Researcher: A methionine on a helix, next to a strand whose backbone is open to hydrogen bonding, marks this site on an ABM domain-containing protein from Actinomycetota. The binder is an antibody Fv.

Target: MGESVALPVMSRIARYGKLVAHEGRGAELAELLLTAAAGLEGEPGCELYLVNRQADAPDTIWVTELWRDQDALDAVLETIKGSPETAAAMKLVEAAEMIELDPLGGKGPTPRVA

Starting design: VH: QVQLQESGPGLVKPSETLSLTCTVSGFSIKNSNLHWVRQAPGKGLEWLGVIWFLGYAKYNTPFTSRLTISVDTSKNQFSLKLSSVTAADTAVYYCARTTDFALQHWGQGTLVTVSS VL: EIVLTQSPDFQSVTPKEKVTITCRASQSVGSNLHWYQQKPDQSPKLLIKHASTLQSGIPSRFSGSGSGTDFTLTINSLEAEDAATYYCQQSKKLPLTFGQGTKLEIK

Folding the sequences together gives this model.
Amino acid sequence: MGESVALPVMSRIARYGKLVAHEGRGAELAELLLTAAAGLEGEPGCELYLVNRQADAPDTIWVTELWRDQDALDAVLETIKGSPETAAAMKLVEAAEMIELDPLGGKGPTPRVA
Amino acid sequence: QVQLQESGPGLVKPSETLSLTCTVSGFSIKNSNLHWVRQAPGKGLEWLGVIWFLGYAKYNTPFTSRLTISVDTSKNQFSLKLSSVTAADTAVYYCARTTDFALQHWGQGTLVTVSS
Amino acid sequence: EIVLTQSPDFQSVTPKEKVTITCRASQSVGSNLHWYQQKPDQSPKLLIKHASTLQSGIPSRFSGSGSGTDFTLTINSLEAEDAATYYCQQSKKLPLTFGQGTKLEIK
């Protein structure tokens, strides 16, 4: 049995995206991000894509992401790079930051198939 | 350990293009917001622009027609090109990286002089 | 464009004294205001982010306060190594802008 081969398994990738829309454009940015999230329903490498509005800052939108591995993330990023949908979203953005995270576990979505 | 280092010619002739490269290490360039800031001798800090993940850039208004910021993730580099330079573009040029929207990490800076 | 105006432009100070530097924004930036120290021939160093969050490795004699349009950097008990130029910078709105700087010198 090959279980003695302790090679690195590609780690799940977790990210927080903080997107600050231009003043008054937070709802429109959120709509675009929710459309993107709907497009990921058929993408098993994306395990979580959750869009939240910061409660005390309605133009600040947070995206919580979980990906099966780096390859799954990179594939989706390459697909959306230069797309009209991504360009439209970026026009609404005043500031953006991606925060890389090490997923440590906890209660959340299961990456199993139904 | 996060590091940023500017490189490029220290002397550029008027009307030519100023071209600088920032080489980075210790962080993922793919997920980072990378900025160029300059400082004319004896003057304050001036923000030039930022490039976000996926290669989208935003520029300070006076530079929109002359400035290009780009990234090469395979080389861990991002770059600045400023066309049609004059003596007013003489400055120390810094590359910088934000953490939580603050400019946390800075290169050492490189002086570029625009002169005949 | 959000203009940041610092006060004073220059201050000559005695060690151990308390120093206060102010930054006023032309419109509200919330808490999106950051402070940097720049010593001669060096790159800027982040001291305080988001108005009041002291950065790791920065001495506790530095503190920041304020929100909206009025911000203060305070140095409690100035040391000789604090001679530098200090800048505020806002990140609320592009273009990012800096204050004109405050130069501190030791008497």
């Amino acid at each position: 049995m090959g279980e003695s081969v302790a090679l690195p398994v590609m780690s799940r990738i977790a990210r927080y995206g903080k997107l600050v829309a231009h003043e008054g454009r937070g709802a429109e940015l959120a709509e675009l991000l929710l459309t993107a999230a709907a497009g990921l329903e058929g993408e098993p490498g994306c395990e979580l894509y959750l869009v939240n509005r910061q409660a005390d800052a309605p133009d600040t939108i947070w995206v919580t992401e979980l990906w099966r591995d780096q390859d799954a993330l990179d594939a989706v990023l390459e697909t959306i790079k230069g797309s009209p949908e991504t360009a439209a979203a970026m026009k609404l953005v005043e500031a953006a930051e991606m925060i890389e995270l090490d997923p440590l576990g906890g209660k959340g979505p299961t990456p199993r198939v139904a | 350990q996060v590091q940023l280092q500017e490189s490029g010619p220290g002397l550029v002739k008027p009307s030519e293009t100023l071209s600088l490269t920032c080489t980075v290490s210790g962080f993922s360039i793919k997920n980072s917001n990378l900025h160029w800031v300059r400082q004319a001798p004896g003057k304050g800090l001036e923000w030039l622009g930022v490039i976000w993940f996926l290669g989208y850039a935003k520029y300070n208004t006076p530079f929109t027609s002359r400035l290009t910021i780009s990234v090469d993730t395979s080389k861990n580099q991002f770059s600045l090109k400023l066309s049609s330079v004059t003596a007013a573009d003489t400055a120390v040029y810094y590359c910088a990286r934000t953490t939580d929207f603050a400019l946390q990490h800075w290169g050492q800076g490189t002086l570029v002089t625009v002169s005949s | 464009e959000i203009v940041l105006t610092q006060s004073p432009d220059f201050q000559s100070v005695t060690p151990k004294e308390k120093v206060t530097i102010t930054c006023r924004a032309s419109q509200s930036v919330g808490s999106n205001l950051h402070w940097y120290q720049q010593k001669p021939d060096q790159s800027p160093k982040l001291l305080i982010k988001h108005a009041s969050t002291l950065q790791s490795g920065i001495p506790s004699r530095f503190s920041g306060s304020g929100s909206g349009t009025d911000f203060t950097l305070t140095i409690n008990s100035l040391e000789a190594e604090d001679a530098a130029t200090y800048y505020c910078q806002q990140s609320k709105k592009l273009p990012l802008t800096f204050g004109q700087g405050t130069k501190l010198e030791i008497k």

How do they meet?

Modeller: The structures and binding outcomes here are all computed, and none is measured. Numbering is sequential along each chain, and residues without a chain label are the target's. That methionine is M90, and heavy-chain W52 and Y56 rest against it. The strand running from E94 through E100 meets all three heavy-chain loops and light-chain L94. Each step is compared with the best design so far, the template.

Researcher: What comes of heavy-chain K30→R with light-chain G30→S and S91→D?

Modeller: A predicted loss, so the template stays. Heavy-chain K30, in CDR-H1, starts with a salt bridge to D74, while neither light-chain residue has a lasting target contact. The variant cannot be placed reliably on the target, so its contacts offer no explanation.

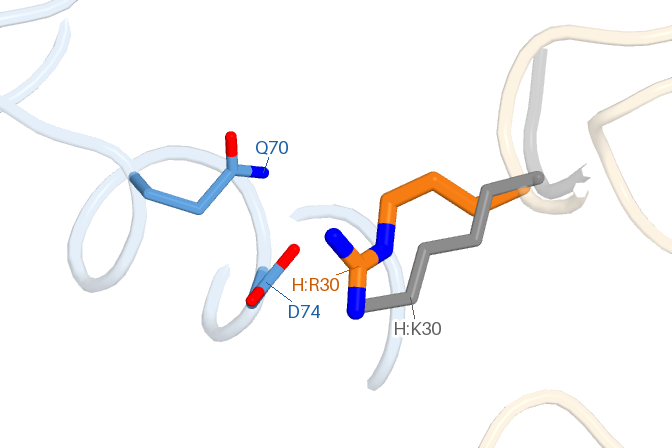
Heavy-chain K30→R beside target Q70 and D74, with the old side chain gray, the new one orange and target residues blue. Here and below, any dashes link polar atoms that lie close in one sampled model; the description keeps to bonds found in a majority of the models.

Researcher: And heavy-chain K30→F, N31→L and F101→R?

Modeller: They are predicted to destabilize the complex greatly and are dropped. The new binding arrangement is uncertain, but the hydrophobic replacements cannot supply the salt bridge to D74 or the side-chain hydrogen bonds to R15 and E100. In CDR-H3, arginine replaces a ring lying against K18, V20 and A95 through E97, where a positive charge may fit poorly.

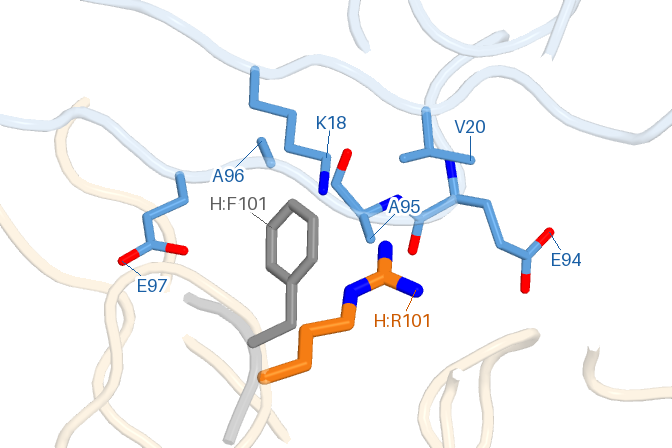
Heavy-chain F101→R, overlaid on the template's pose, near target K18, V20 and E97.

Researcher: How about heavy-chain N33→W, W52→F and F53→M?

Modeller: That is a far poorer predicted binder, also dropped. In the template, heavy-chain N33 hydrogen-bonds to the A96 backbone, heavy-chain W52 covers M90 and V93 through A96, and heavy-chain F53 touches M98. Tryptophan may be too bulky for the asparagine's place, though no dependable structure emerges to show it.

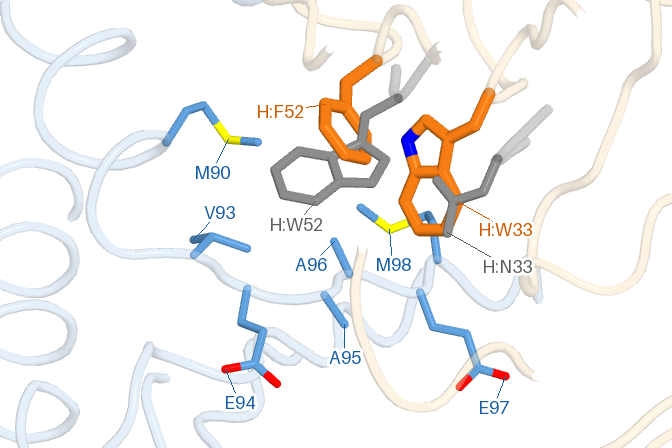
Heavy-chain W52→F and N33→W with target M90 and V93 through M98.

Researcher: What do heavy-chain K30→R, W52→M and G55→D do?

Modeller: The modelled interface improves, and this becomes the template. Arginine keeps the D74 salt bridge. In CDR-H2, methionine covers less than tryptophan but still meets M90, and aspartate forms a salt bridge with K81 where glycine has no steady partner. Heavy-chain K58 also gains a hydrogen bond to the M90 backbone, while heavy-chain F101 loses its backbone bond to E97. The new charge pair plausibly helps, but the credit belongs to the set.

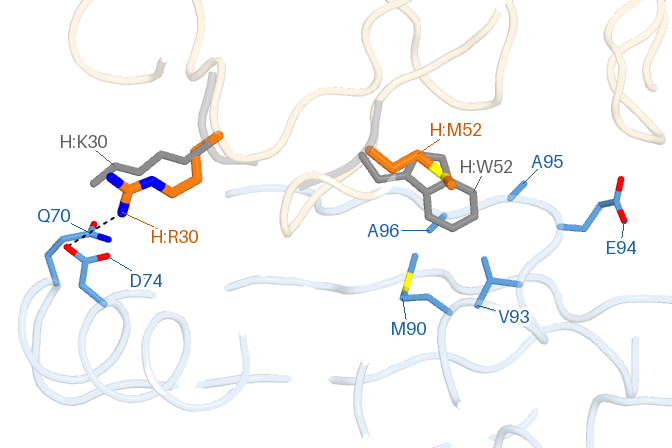
Heavy-chain W52→M and K30→R with target D74, M90 and V93 through A96.

Researcher: What about heavy-chain S32→A with F53→M?

Modeller: A predicted gain, and both are carried forward. Neither serine nor alanine engages the target steadily. The phenylalanine touches M90, A96 and M98 in the outgoing template; methionine keeps M90 and M98, and neighbouring heavy-chain M52 now reaches A95. A flexible chain may settle better between the target's methionines, although the alanine could also matter by shaping CDR-H1.

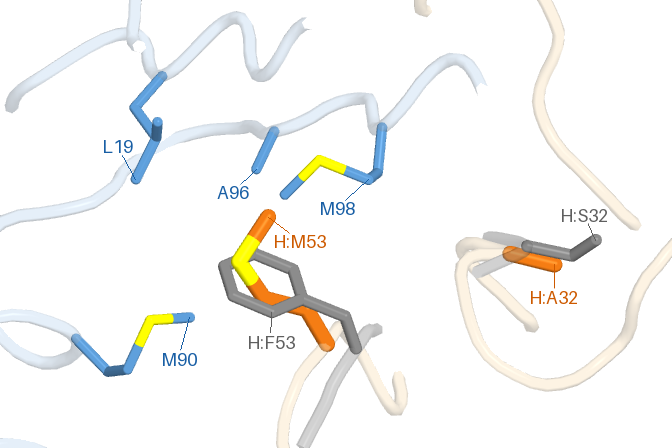
Heavy-chain F53→M and S32→A with target M90, A96 and M98.

Researcher: And heavy-chain T99→V alone?

Modeller: It is predicted to stabilize the complex and joins the template. Both side chains only graze E97, so the contacts do not explain the gain. Swapping a hydroxyl for a methyl might suit the interior of CDR-H3.

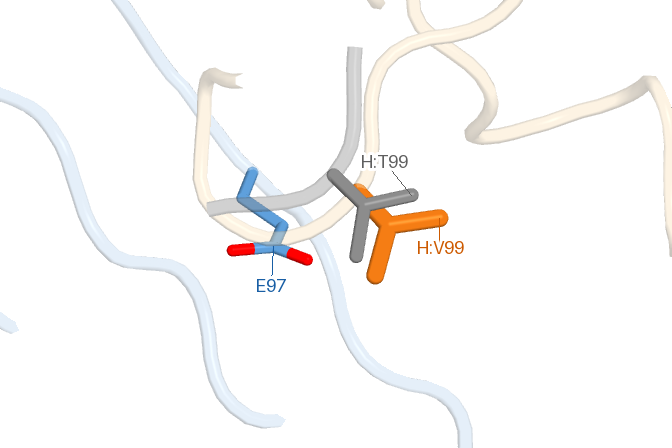
Heavy-chain T99→V beside target E97.

Researcher: How does the step with heavy-chain N33→S, M52→F and D100→L fare?

Modeller: The modelled interface deteriorates sharply, and the template stands. Serine keeps the hydrogen bond to the A96 backbone, and phenylalanine meets M90, A95 and A96 as methionine does. Leucine preserves a backbone bond to E97 while removing a negative charge close to it. Some contacts even appear elsewhere, so the contacts leave this loss unexplained.

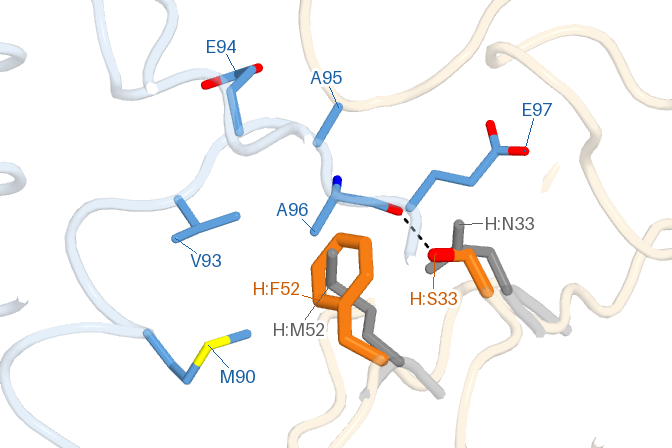
Heavy-chain M52→F and N33→S with target M90, A95 and A96.

Researcher: What follows from heavy-chain R30→L and L54→E?

Modeller: A large predicted loss, so neither stays. The D74 salt bridge goes with the arginine. Heavy-chain L54 nestles against L77, I80 and T86, whereas glutamate pairs with K81, which loses its bridge to heavy-chain D55. The variant seems to give up hydrophobic packing merely to exchange one partner of K81 for another.

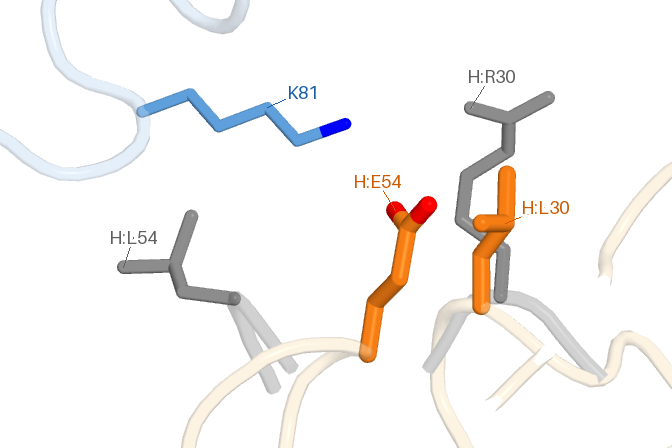
Heavy-chain L54→E and R30→L with target K81, the old binder overlaid on the new pose.

Researcher: And heavy-chain Y56→I by itself?

Modeller: It gives a poorer predicted binder, so tyrosine remains. The ring spans A87 and M90 on the helix, while isoleucine reaches only M90, and heavy-chain M52 slips off A95 and A96. The broad ring probably both covers the helix and supports the packing nearby.

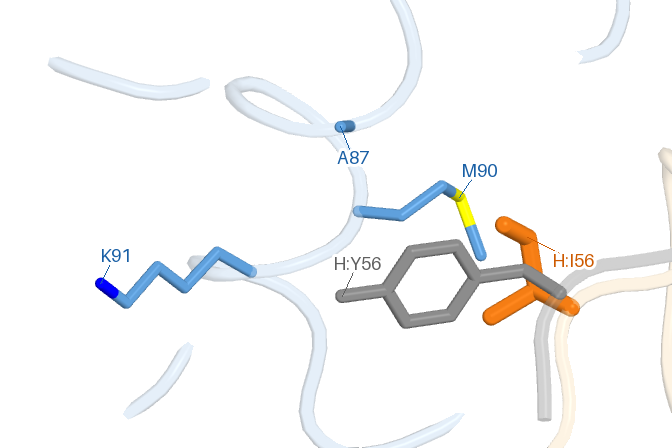
Heavy-chain Y56→I with target A87, M90 and K91.

Researcher: What about heavy-chain N33→W, M53→V and K58→I?

Modeller: Together they are predicted to destabilize the complex severely and are discarded. The variant has no trustworthy placement. Still, isoleucine cannot reproduce the lysine's hydrogen bonds to the M90 and V93 backbone, valine has less reach toward M90 and M98, and tryptophan may again crowd the strand at A96.

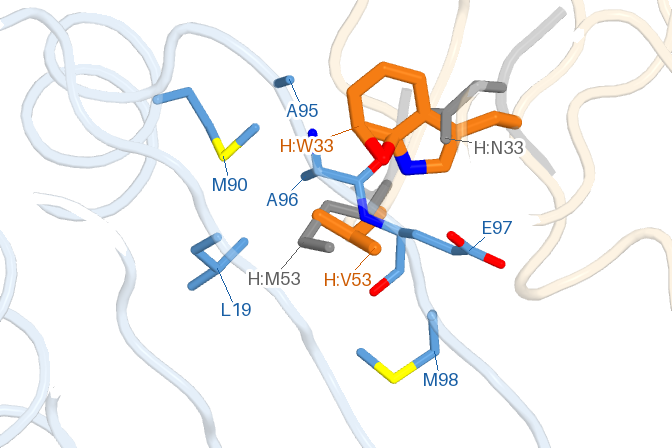
Heavy-chain N33→W and M53→V with target M90, A96 and M98.

Researcher: How does heavy-chain N31→L do alone?

Modeller: Predicted binding is essentially unchanged, and the template keeps asparagine. Leucine gives up the hydrogen bonds to R15 and E100 but still lies against M98 and E100. Those bonds may add little, perhaps because water competes for them. This suggests that the earlier loss involving this change owes more to its companions.

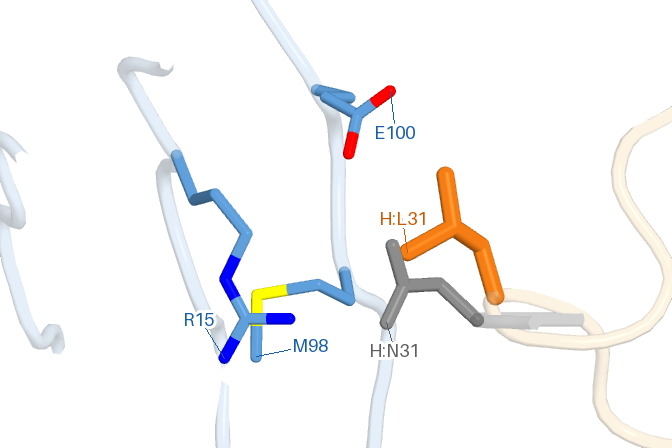
Heavy-chain N31→L with target R15, M98 and E100.

Researcher: And heavy-chain S28→D, R30→K and F101→L?

Modeller: The modelled interface deteriorates greatly, so none is kept. Aspartate puts a negative charge near E100, which serine only brushes, and lysine pairs with E100 in place of the arginine's partner, D74. Leucine scarcely reaches A95, abandoning the ring's packing across K18, V20 and the strand. Each could contribute.

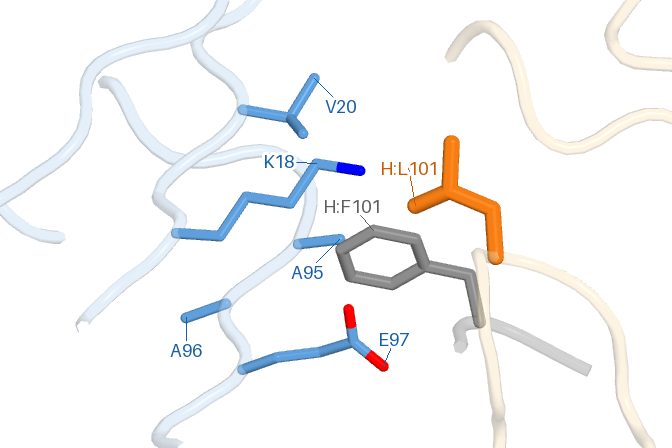
Heavy-chain F101→L with target K18, V20 and A95 through E97.

Researcher: What happens with heavy-chain M52→R, Y56→F and Q104→A?

Modeller: The result is a much poorer predicted binder, and the template holds. With its placement unresolved, one can only suspect that arginine is ill suited to the methionine's nonpolar seat on M90, A95 and A96. The ring facing A87 and M90 also loses its hydroxyl, while the glutamine has no regular target contact to lose.

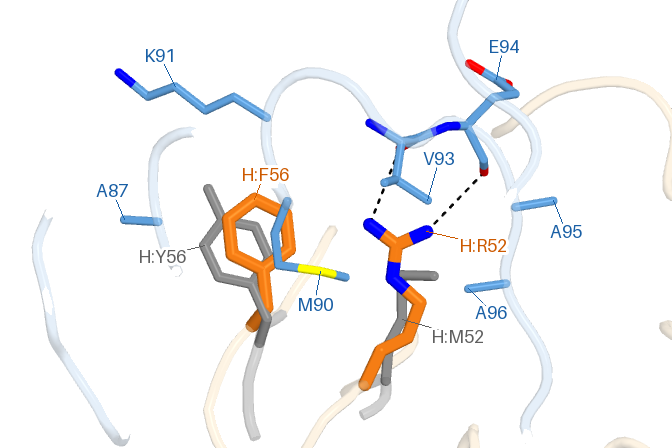
Heavy-chain M52→R and Y56→F with target A87, M90, A95 and A96.

Researcher: What of heavy-chain M52→I with K58→W?

Modeller: This step brings a steep predicted loss and is set aside. No reliable arrangement emerges. Branched isoleucine may fit against M90, A95 and A96 less readily than methionine, and tryptophan is unlikely to replace the lysine's amino group at the backbone of M90 and V93.

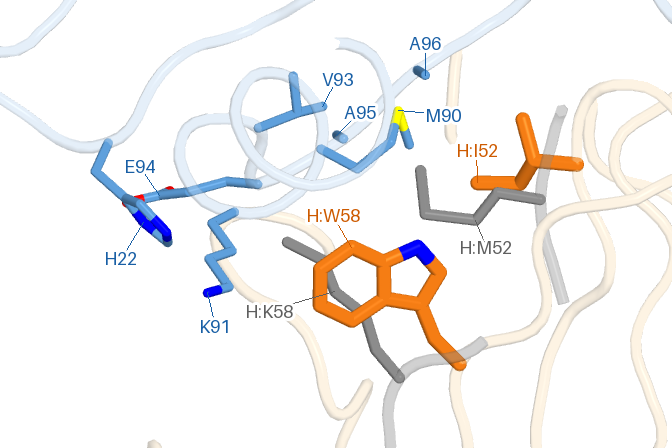
Heavy-chain K58→W and M52→I with target H22, M90 and V93 through A96.

Researcher: And heavy-chain S28→N with N33→F?

Modeller: The pair is predicted to destabilize the complex strongly and is not adopted. The new asparagine hydrogen-bonds to D74, where serine only skims E100. Phenylalanine lies against A96 and E97, without the old bond to the A96 backbone. The binder shifts, gaining some contacts, but heavy-chain M52 leaves A95 and A96, and heavy-chain M53 leaves M98. Bulk against the strand may be displacing CDR-H2.

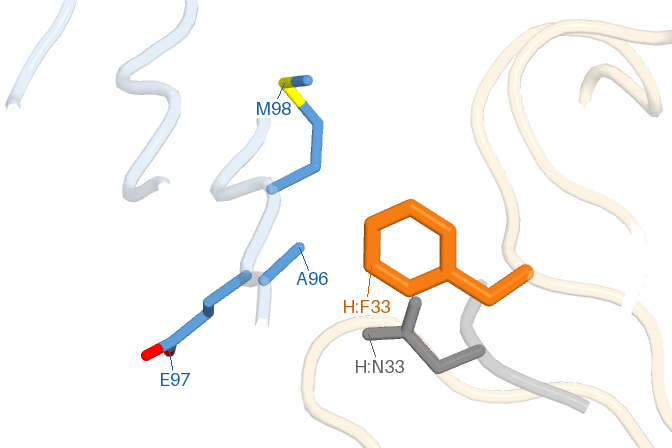
Heavy-chain N33→F with target A96, E97 and M98.

Researcher: How about heavy-chain R30→L and L54→V with light-chain L94→G?

Modeller: The modelled interface deteriorates badly, leaving the template as it is. The D74 bridge disappears, the shorter valine loses touch with L77, I80 and T86, and heavy-chain D55 loses its bridge to K81. In CDR-L3, glycine retains the backbone hydrogen bond to E94, which needs no side chain. The lost helix contacts are a plausible cause, though no change is isolated.

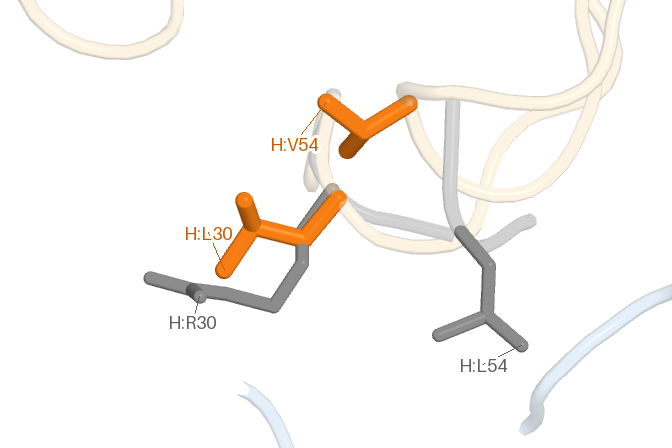
Heavy-chain L54→V and R30→L, with the old binder overlaid on the new pose.

Researcher: Which design comes out best overall?

Modeller: The template carrying heavy-chain K30→R, S32→A, W52→M, F53→M, G55→D and T99→V. It is a far better predicted binder than the start, with a confidently modelled interface.

Its sequence: VH: QVQLQESGPGLVKPSETLSLTCTVSGFSIRNANLHWVRQAPGKGLEWLGVIMMLDYAKYNTPFTSRLTISVDTSKNQFSLKLSSVTAADTAVYYCARTVDFALQHWGQGTLVTVSS VL: EIVLTQSPDFQSVTPKEKVTITCRASQSVGSNLHWYQQKPDQSPKLLIKHASTLQSGIPSRFSGSGSGTDFTLTINSLEAEDAATYYCQQSKKLPLTFGQGTKLEIK

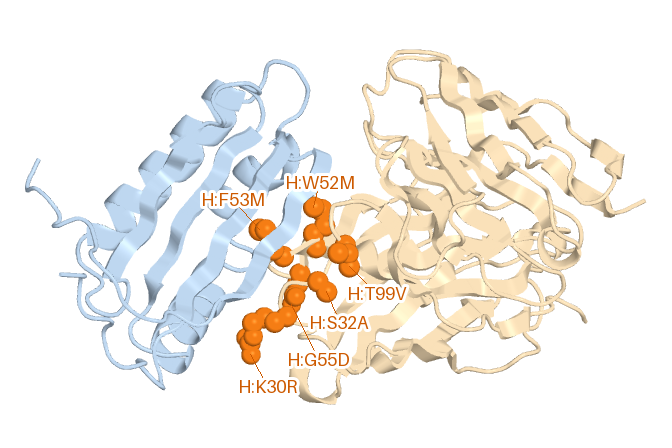
The whole final complex, with the target pale blue, the binder pale orange and side chains that differ from the start as orange spheres.

Researcher: So what does this target want from a binder?

Modeller: The predictions favor flexible nonpolar side chains around M90 and the adjoining strand, here heavy-chain M52 and M53, with heavy-chain L54 long enough to reach L77 and I80. Aromatic rings flank them: heavy-chain Y56 over A87 and M90, and heavy-chain F101 over K18, V20 and the strand. They also favor complementary charges, with heavy-chain R30 facing D74 and heavy-chain D55 facing K81, and hydrogen bonds to the target backbone from heavy-chain N33 and K58. Valine is preferred to threonine at heavy-chain 99, and heavy-chain 31 tolerates leucine. Only those two findings and the preference for heavy-chain Y56 rest on single changes.

The combined steps suggest avoiding large rings at heavy-chain 33, charge at heavy-chain 52 or 54, smaller side chains at heavy-chain 54 or 101, and hydrophobic replacements for the basic residues at heavy-chain 30 and 58.